The target is the small ribosomal subunit protein bS6 from the Patescibacteria group. Its site is a largely hydrophobic β-sheet face carrying an arginine, bordered by loops, a helix and the C-terminus of the sequence shown.

Target sequence: MKENKIKYQIVVVLDPKVEKKEVFIDKIGDFIDGMGAKVAKKENLGTKELAYEIKENNKADFWILNVESEKNLKFNDFNVFLNREVNVIRYLILK

Starting antibody Fv: VH: QVQLVQSGAEVKKPGASVKVSCKAFGYRFILYGIHWVRQAPGQGLEWVGWINLILDKTKYAQKFQGRVTMTRDTSISTAYMELSRLRSDDTAVYYCAREESHGEDPWSDVWGQGTMVTVSS VL: DIQMTQSPSSVSASVGDRVTIACRASQDIDDYLNWYQQRPGKAPQLLIYAADNLQSGVPSRFSGSGSGTDFTLTINSLQPEDFATYYCQQTTSDTSTFGGGTKLEIK

In silico complex, binder last:
């Protein structure tokens, strides 16, 4: 199978106390659709410890959005969108 | 305090392997990637590769493909770089560095103290 | 790979001088360019990230500018502790590359 699409992995690290996590992840997916890209797969890696030495806020819920695009994406607006979300502890965009 | 502490100096013969460790303190280890950078005596910085600790995903500089492996053990907040089939021009100080980022834009904000690896016959 | 060319390779300057170090990429790297300082016998330290953002704790006499292919690091009012080697780094692709370095000597 031959693909010429550009692939991204977007990791979203959520506060474990967030309600309706899947709805929120879908909201992120909708934003990505509006950028002209496609969310090919969503993966929940579950709740993980962040470091063995830290007792407070040491857990988070990890999601991966596998994204495909026909062109290089500009993430300026996406970064603004996620930076406003109090429930997002951290996010990473990997190409 | 945020800190990366590396394993001690190594002396190896050509053909051997070396595994350098990088233990993290004072931050949420899994959330940040780790870069490995080396510096031969009197020379500049050379990027060896990188590991994403969430995905256990690696990227290596072309010249190290097939000879380097980067791993991590999140239970002890430690990253590793193993370099095999050593030769004399692998003699260098090897640094680990924490990857901070803003979206897709990374930089190395915290560095380990360096590990001298000497390869001599 | 993207080549990073630093100039000059070395410079001698006096305390209080303004020093500019250049870094040129072989292709457009947007603003994915970082600057590091390395004092003799020490690990590198981050000065500037994303071309023009000053890292916390770095003195304001350091500044970065540029985008695309041409970038500069400027030190206003050079101090004795600024004796070091300076490296640029691009971070736009699967791999990263450093410039060759600029050694700053203070007279």
């Amino acid at each position: 199978m031959k693909e010429n699409k550009i692939k991204y992995q977007i990791v979203v690290v959520l506060d474990p106390k967030v309600e309706k996590k899947e709805v929120f992840i879908d909201k992120i997916g909708d934003f990505i659709d509006g950028m002209g890209a496609k969310v090919a797969k969503k993966e929940n890696l579950g709740t993980k410890e962040l470091a063995y030495e830290i007792k407070e806020n040491n857990k988070a819920d990890f999601w991966i959005l596998n994204v495909e695009s026909e062109k290089n994406l500009k993430f300026n607006d996406f970064n603004v969108f996620l930076n406003r979300e109090v429930n997002v502890i951290r996010y990473l965009i990997l190409k | 305090q945020v800190q990366l502490v590396q394993s001690g100096a190594e002396v190896k013969k050509p053909g051997a392997s070396v595994k350098v460790s990088c233990k993290a303190f004072g931050y949420r280890f899994i959330l940040y990637g780790i870069h490995w950078v080396r510096q031969a005596p009197g020379q500049g910085l050379e990027w060896v590769g990188w590991i994403n600790l969430i995905l256990d995903k690696t990227k290596y500089a072309q010249k190290f493909q097939g000879r380097v492996t980067m791993t991590r053990d999140t239970s002890i907040s430690t990253a590793y770089m193993e370099l095999s089939r050593l030769r004399s021009d692998d003699t260098a100080v090897y640094y680990c560095a924490r990857e901070e980022s803003h979206g897709e834009d990374p930089w190395s904000d915290v560095w380990g103290q360096g590990t001298m690896v000497t390869v001599s016959s | 790979d993207i080549q990073m060319t630093q100039s000059p390779s070395s410079v001698s300057a006096s305390v209080g001088d303004r020093v500019t170090i250049a870094c040129r990429a072989s292709q457009d790297i947007d603003d994915y360019l970082n600057w590091y300082q390395q004092r003799p016998g020490k690990a590198p330290q981050l000065l500037i990230y994303a071309a023009d953002n000053l890292q916390s704790g770095v003195p304001s006499r350091f500044s970065g500018s540029g985008s695309g292919t041409d970038f500069t690091l400027t030190i206003n009012s050079l101090q004795p502790e600024d004796f070091a080697t300076y490296y640029c780094q691009q971070t736009t692709s699967d791999t990263s590359t450093f410039g060759g370095g600029t050694k700053l000597e203070i007279k």

All structures and binding outcomes here were computed rather than measured. Numbering runs sequentially along each chain, without an antibody numbering scheme.

At the start, the heavy chain carried the interface. In CDR-H1, L31 sat against target V13, L50, F62 and R90, and Y32 lay against that same arginine. In CDR-H2, W50, N52, I54 and L55 covered the sheet around target V11, F62 and L94. CDR-H3 supplied a salt bridge from E100 to target R90. Each mutant was built on the working design, meaning the best one so far, and compared with it.

In the heavy-chain S101→E + H102→N mutant, the predicted interaction with the target was weakened. In CDR-H3, serine had grazed target R90 and L92, and histidine had grazed target N79 and N83. Glutamate formed no salt bridge with the nearby arginine, asparagine found no steady partner, and heavy-chain L55 lost contact with target Q9. Neither substitution was kept.

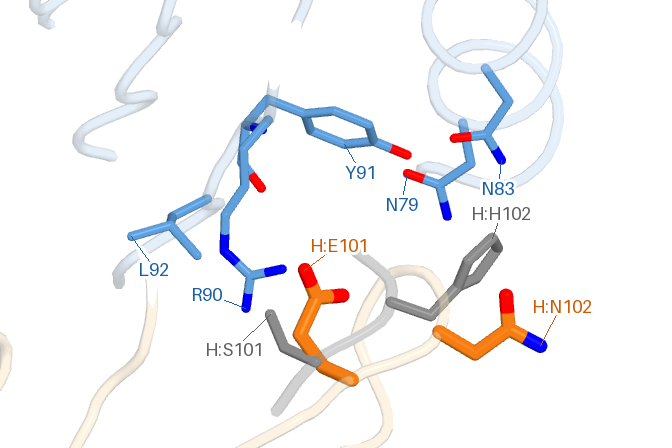
Heavy-chain S101→E + H102→N near target N79, N83, R90 and L92, with old side chains gray, new ones orange and target residues blue. These views use one predicted model apiece and draw its polar contacts as dashes; the text follows the consensus of the predictions, so the two can differ.

Per the model, binding after heavy-chain K57→R + H102→Y moved upward. In CDR-H2, arginine kept the lysine's hydrogen bond to target Q9 and added one to the backbone of target K95, as its multiple donors allow. Tyrosine settled against target N79 on the helix, which histidine had only skimmed. Either substitution could have been responsible, and both entered the working design.

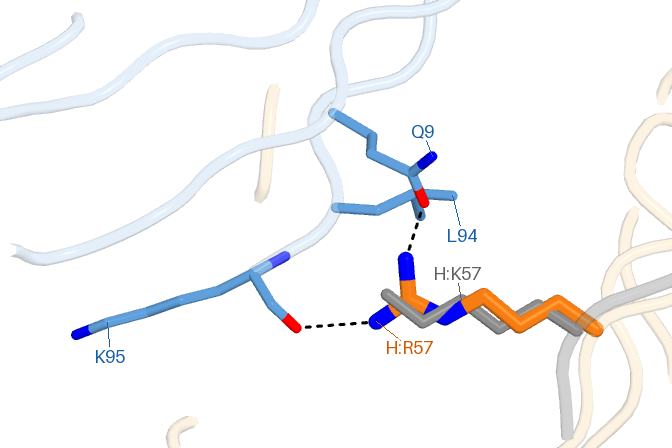
Heavy-chain K57→R beside target Q9, L94 and K95.

The computed outcome of heavy-chain Y32→E for engagement of the target was a large loss. The tyrosine had rested against target R90, and without it the complex could not be placed reliably. Glutamate beside arginine looks attractive on paper, but a broad ring against the arginine was probably worth more here than an opposite charge.

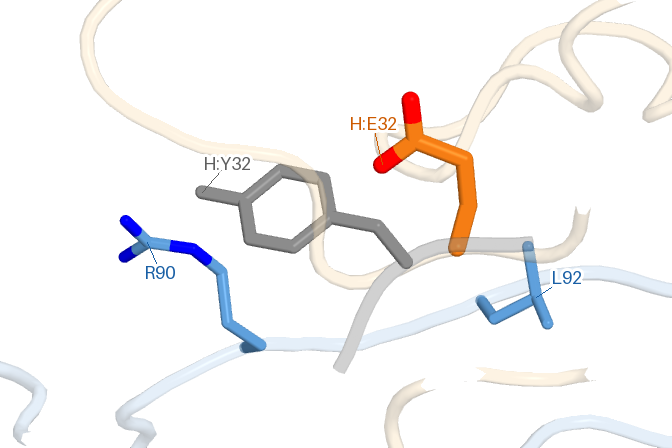
Heavy-chain Y32→E near target R90 and L92.

Heavy-chain E99→Q seemed to diminish predicted affinity sharply. This CDR-H3 glutamate had only brushed target R90, yet its neutral counterpart left no dependable binding arrangement. So light a contact did not explain the size of the loss, though the charge may have attracted the arginine or supported the loop's shape.

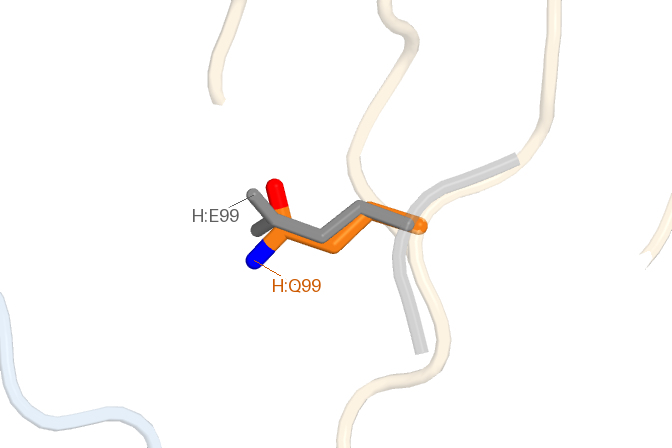
Heavy-chain E99→Q laid onto the earlier design's pose, with no target residue close enough to draw.

The heavy-chain R57→V + E100→R mutant, set against the working design, was predicted to be a far weaker binder. No convincing complex emerged. Valine could not supply the side-chain hydrogen bonds to target Q9 and K95, and the salt-bridge partner of target R90 had become a like charge. Both were plausible causes, and their shares could not be separated.

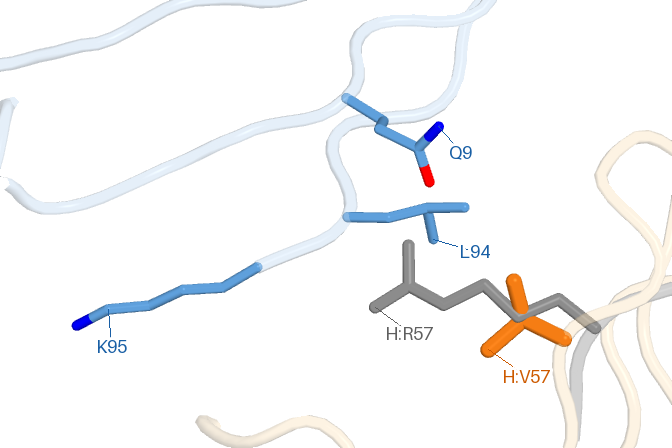
Heavy-chain R57→V laid onto the earlier pose, near target Q9, L94 and K95.

With heavy-chain S101→Q + Y102→H, the modelled interaction was weakened. In the working design, serine was hydrogen-bonded to target R90. Glutamine instead lay against target L92 and bonded to the backbone of target I93, while histidine returned to glancing contact with target N79 and N83. The new strand contacts apparently did not repay what was given up.

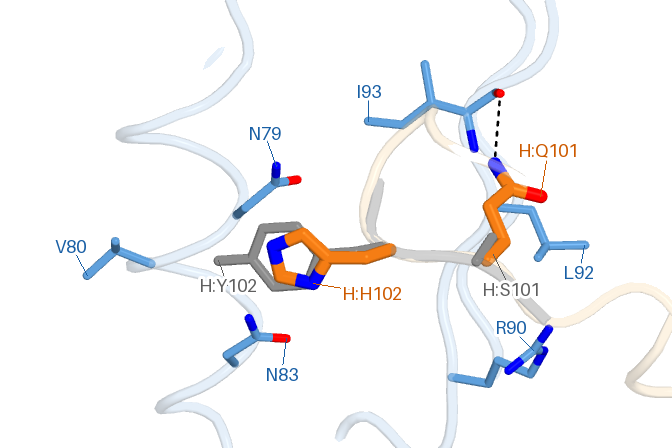
Heavy-chain S101→Q + Y102→H among target N79, N83, R90, L92 and I93.

Computed binding after heavy-chain S101→Q alone moved downward. Glutamine again exchanged the hydrogen bond to target R90 for one to the backbone of target I93. Because heavy-chain Y102 was retained, this substitution was costly by itself, which suggested that the short serine suited this version of the loop better.

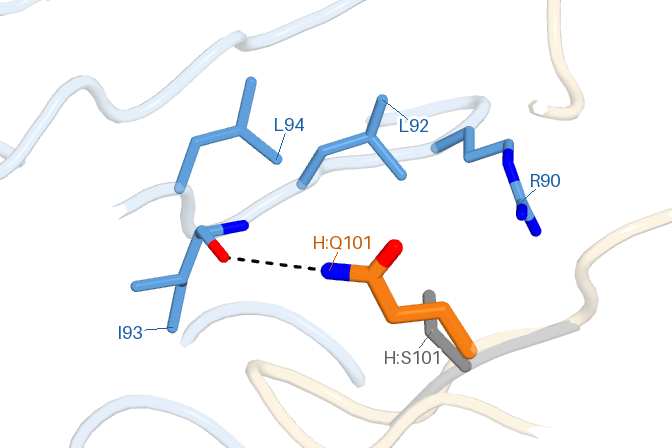
Heavy-chain S101→Q beside target R90, L92, I93 and L94.

The predicted result of heavy-chain L31→Y was a loss. Tyrosine kept the contacts with target V13, L50 and R90, including the backbone hydrogen bond to the arginine, but touched target I89 in place of F62. Heavy-chain I30 lost its backbone bond to target L50, although heavy-chain E104 gained a hydrogen bond to target N79. The smaller leucine probably fitted this hydrophobic patch better.

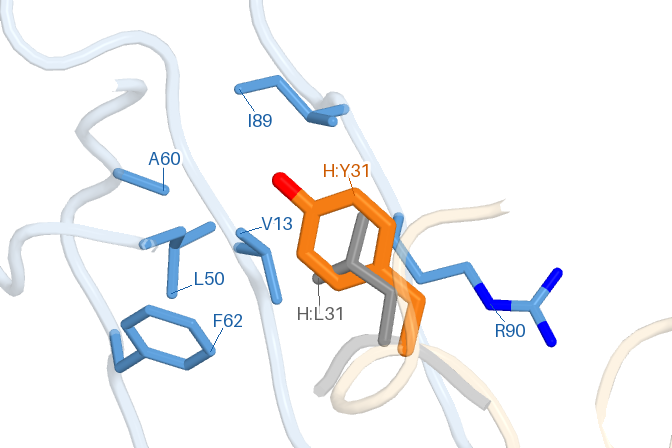
Heavy-chain L31→Y among target V13, L50, F62, I89 and R90.

Heavy-chain S101→Q + E104→D seemed to leave predicted affinity intact. Glutamine again left target R90 for L92 and the I93 backbone, while the shorter aspartate kept target I93 but lost F75. New hydrogen bonds joined heavy-chain Y102 to target N83, and the backbones of heavy-chain G103 and target I93. These may have offset the glutamine's cost, but the pair was not carried forward.

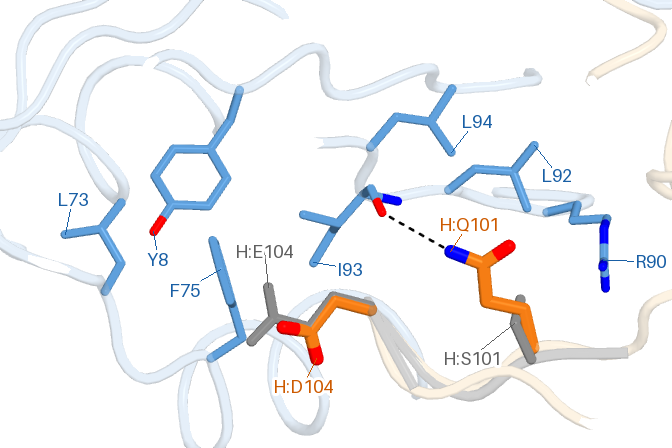
Heavy-chain S101→Q + E104→D near target F75, R90, L92 and I93.

The heavy-chain N52→Y mutant was a weaker binder than the working design in the model. Asparagine had contacted target L94, and tyrosine reached target L92 as well. Heavy-chain G103 and E104 gained hydrogen bonds, but those from heavy-chain I30 to target L50 and heavy-chain K59 to target K95 disappeared. The ring may have shifted how the antibody sat on the sheet.

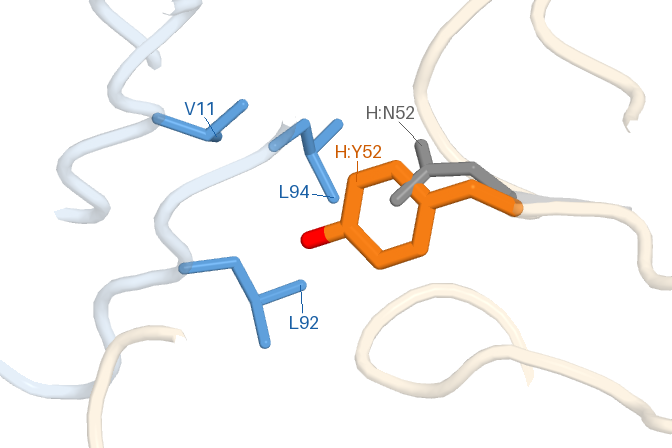
Heavy-chain N52→Y beside target V11, L92 and L94.

In the heavy-chain F29→W mutant, the predicted interaction was preserved. Phenylalanine had only skimmed target L50 and A51 in the working design. Tryptophan made a backbone-to-backbone hydrogen bond with target L50, and heavy-chain S77 gained a bond to the backbone of target Y52. Neither involved the larger ring directly, and phenylalanine stayed.

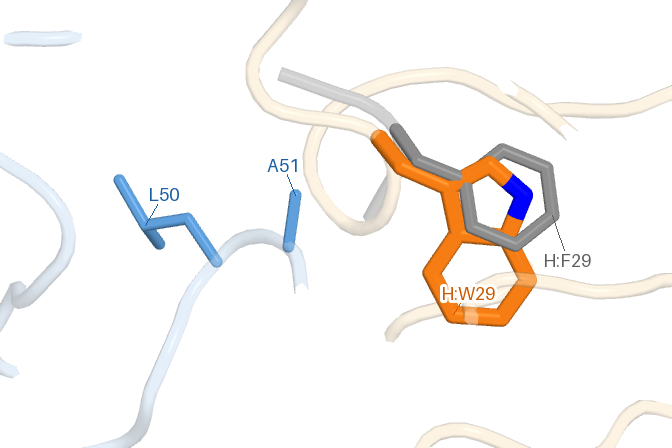
Heavy-chain F29→W next to target L50 and A51.

Per the model, binding after heavy-chain Y32→D + Y102→S fell steeply. The rings that had lain against target R90 and N79 were both gone, and no trustworthy arrangement was found. This agreed with the earlier acidic substitution at heavy-chain position 32, though the serine could also have contributed.

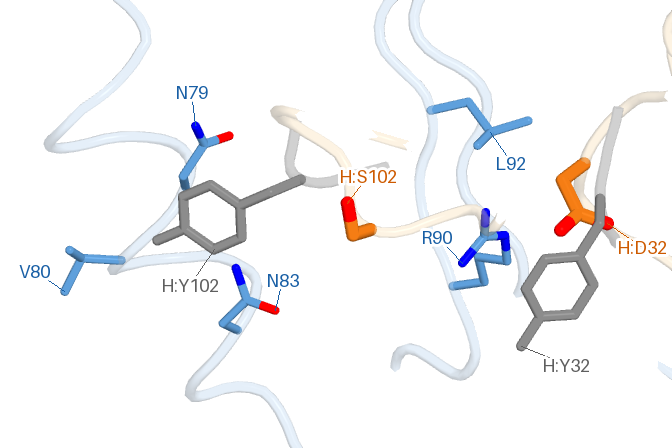
Heavy-chain Y32→D + Y102→S laid onto the earlier pose, near target N79, N83 and R90.

The computed outcome of heavy-chain Y27→R was a large loss. This CDR-H1 tyrosine had made only marginal contact with target A51, yet the mutant could not be positioned with confidence. The contacts did not account for this; perhaps the ring helped hold the loop in shape.

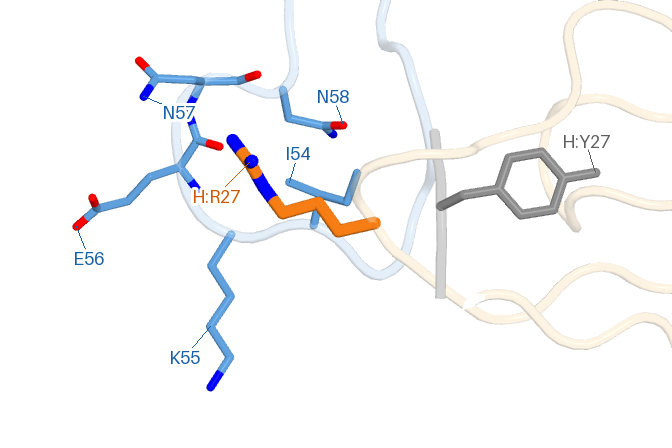
Heavy-chain Y27→R laid onto the earlier pose, beside target I54 through N58.

Heavy-chain I54→M + Y102→N appeared to diminish modelled affinity. Methionine kept the isoleucine's contacts with target V11 and F62 and added V13, R90 and L92, while asparagine gave up target N79 and merely grazed Y91. Heavy-chain G103 and E104 gained hydrogen bonds, but heavy-chain W50 left target L94, and heavy-chain R57 and K59 both released target K95. Wider central contact apparently did not make up for losses at the edges.

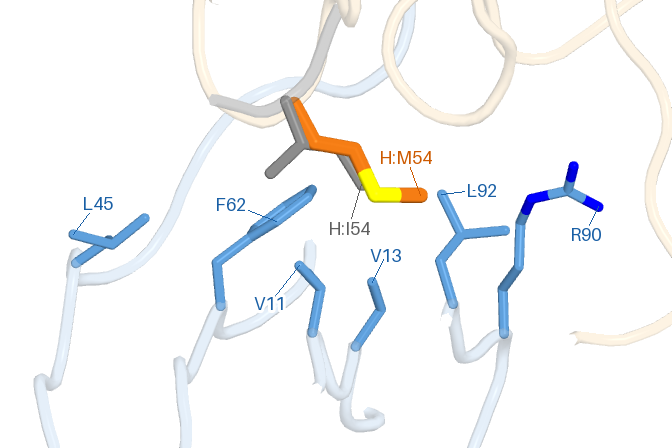
Heavy-chain I54→M among target V11, V13, F62, R90 and L92.

The heavy-chain Y32→R mutant, set against the working design, was a weaker predicted binder. A positive charge now sat close to target R90 where the ring had been, and heavy-chain L31 lost its packing against that arginine. Repulsion probably contributed, but since acidic replacements had fared even worse, the missing ring was the likelier common cause.

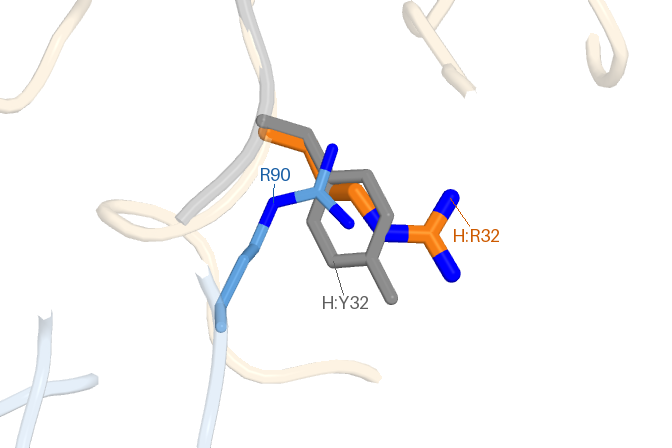
Heavy-chain Y32→R beside target R90.

In the heavy-chain R28→P mutant, the predicted interaction was strengthened. Arginine had leaned on target L50, whereas proline lay against target I54. Heavy-chain G26 gained a backbone hydrogen bond to target Y52 and heavy-chain E104 bonded to target N79, while heavy-chain I30 lost both its bond and its packing with target L50. Proline's compact, rigid ring may have settled CDR-H1 against this hydrophobic loop. It joined the working design.

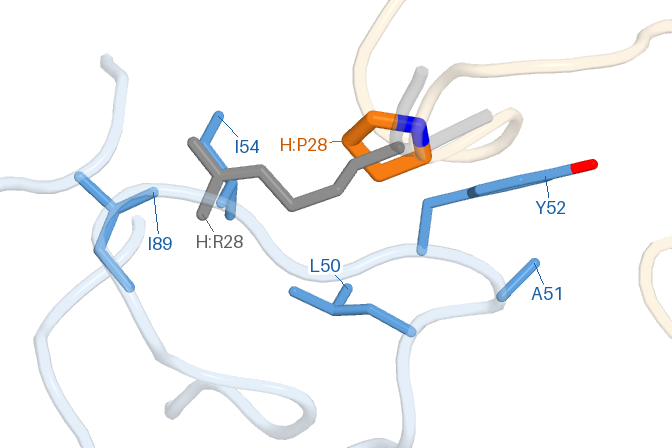
Heavy-chain R28→P near target L50, A51, Y52 and I54.

Modelled binding after heavy-chain I54→Y moved far downward. Tyrosine retained target V11 and F62 and added L92, and heavy-chain G103 gained a backbone bond to target I93. However, heavy-chain N52 and L55 both came off target L94, and the leucine also left target Q9. The bulky ring probably lifted its CDR-H2 neighbours from the sheet.

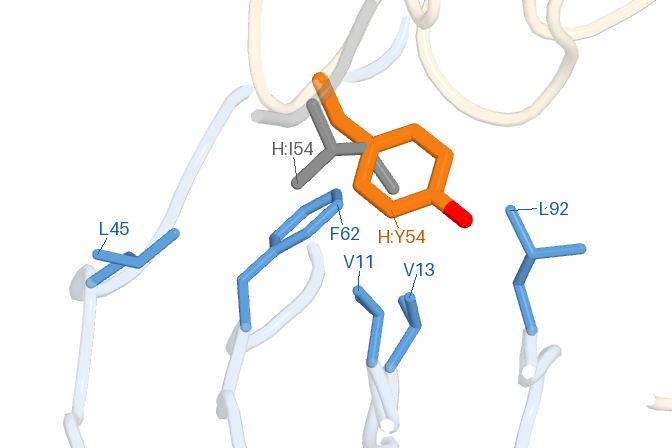
Heavy-chain I54→Y among target V11, V13, F62 and L92.

The predicted outcome of heavy-chain D105→K for engagement of the target was an improvement. Neither aspartate nor lysine made a lasting target contact from this CDR-H3 position, so the contacts offered no explanation. Reversing a charge in an acidic loop might have altered its conformation or longer-range electrostatics. The lysine was kept.

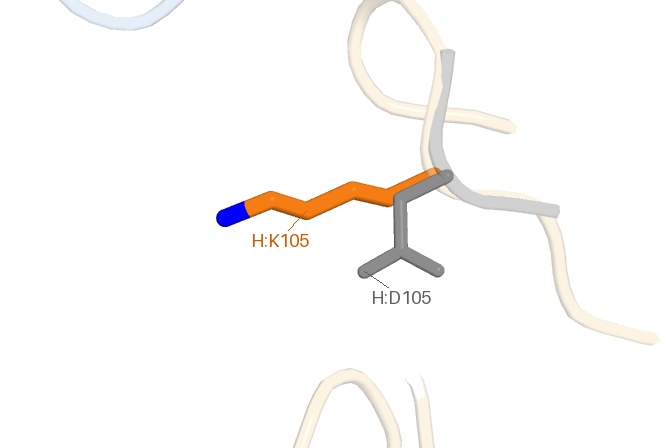
Heavy-chain D105→K, with no target residue close enough to draw.

The best design overall carried heavy-chain R28→P + K57→R + H102→Y + D105→K. It was predicted to bind far better than the start, with a confidently modelled interface.

Final sequence: VH: QVQLVQSGAEVKKPGASVKVSCKAFGYPFILYGIHWVRQAPGQGLEWVGWINLILDRTKYAQKFQGRVTMTRDTSISTAYMELSRLRSDDTAVYYCAREESYGEKPWSDVWGQGTMVTVSS VL: DIQMTQSPSSVSASVGDRVTIACRASQDIDDYLNWYQQRPGKAPQLLIYAADNLQSGVPSRFSGSGSGTDFTLTINSLQPEDFATYYCQQTTSDTSTFGGGTKLEIK

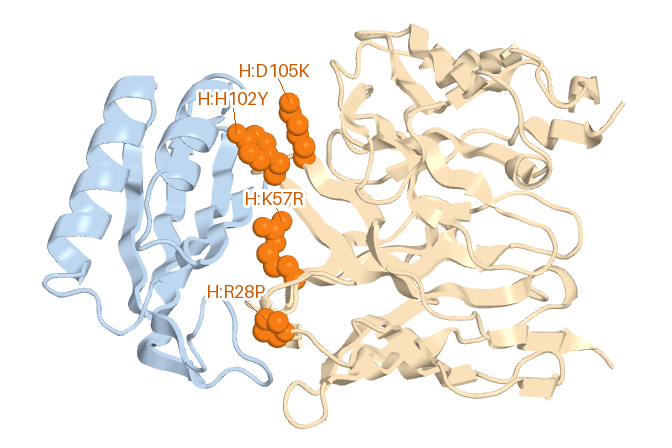
The whole final complex, with the target pale blue, the antibody pale orange and side chains that differ from the start as orange spheres.

For this target, the predictions favored surrounding target R90 with an aromatic ring at heavy-chain position 32, acids at 99 and 100, and a small serine at 101. On the hydrophobic sheet they favored aliphatic side chains at heavy-chain 31, 54 and 55, with heavy-chain W50 and N52 over target L94. At the edges they favored proline at heavy-chain 28 against the target loop, long hydrogen-bond donors at heavy-chain 57 and 59 for the target K95 backbone, and tyrosine at heavy-chain 102 against the helix, although the gains at 57 and 102 were only seen together. Lysine was preferred to aspartate at heavy-chain 105 without any steady contact.

They argued against replacing heavy-chain Y27 or Y32 with charged residues, removing the acids near target R90, and fitting tyrosine into heavy-chain 31, 52 or 54, where each new contact came with the loss of existing ones.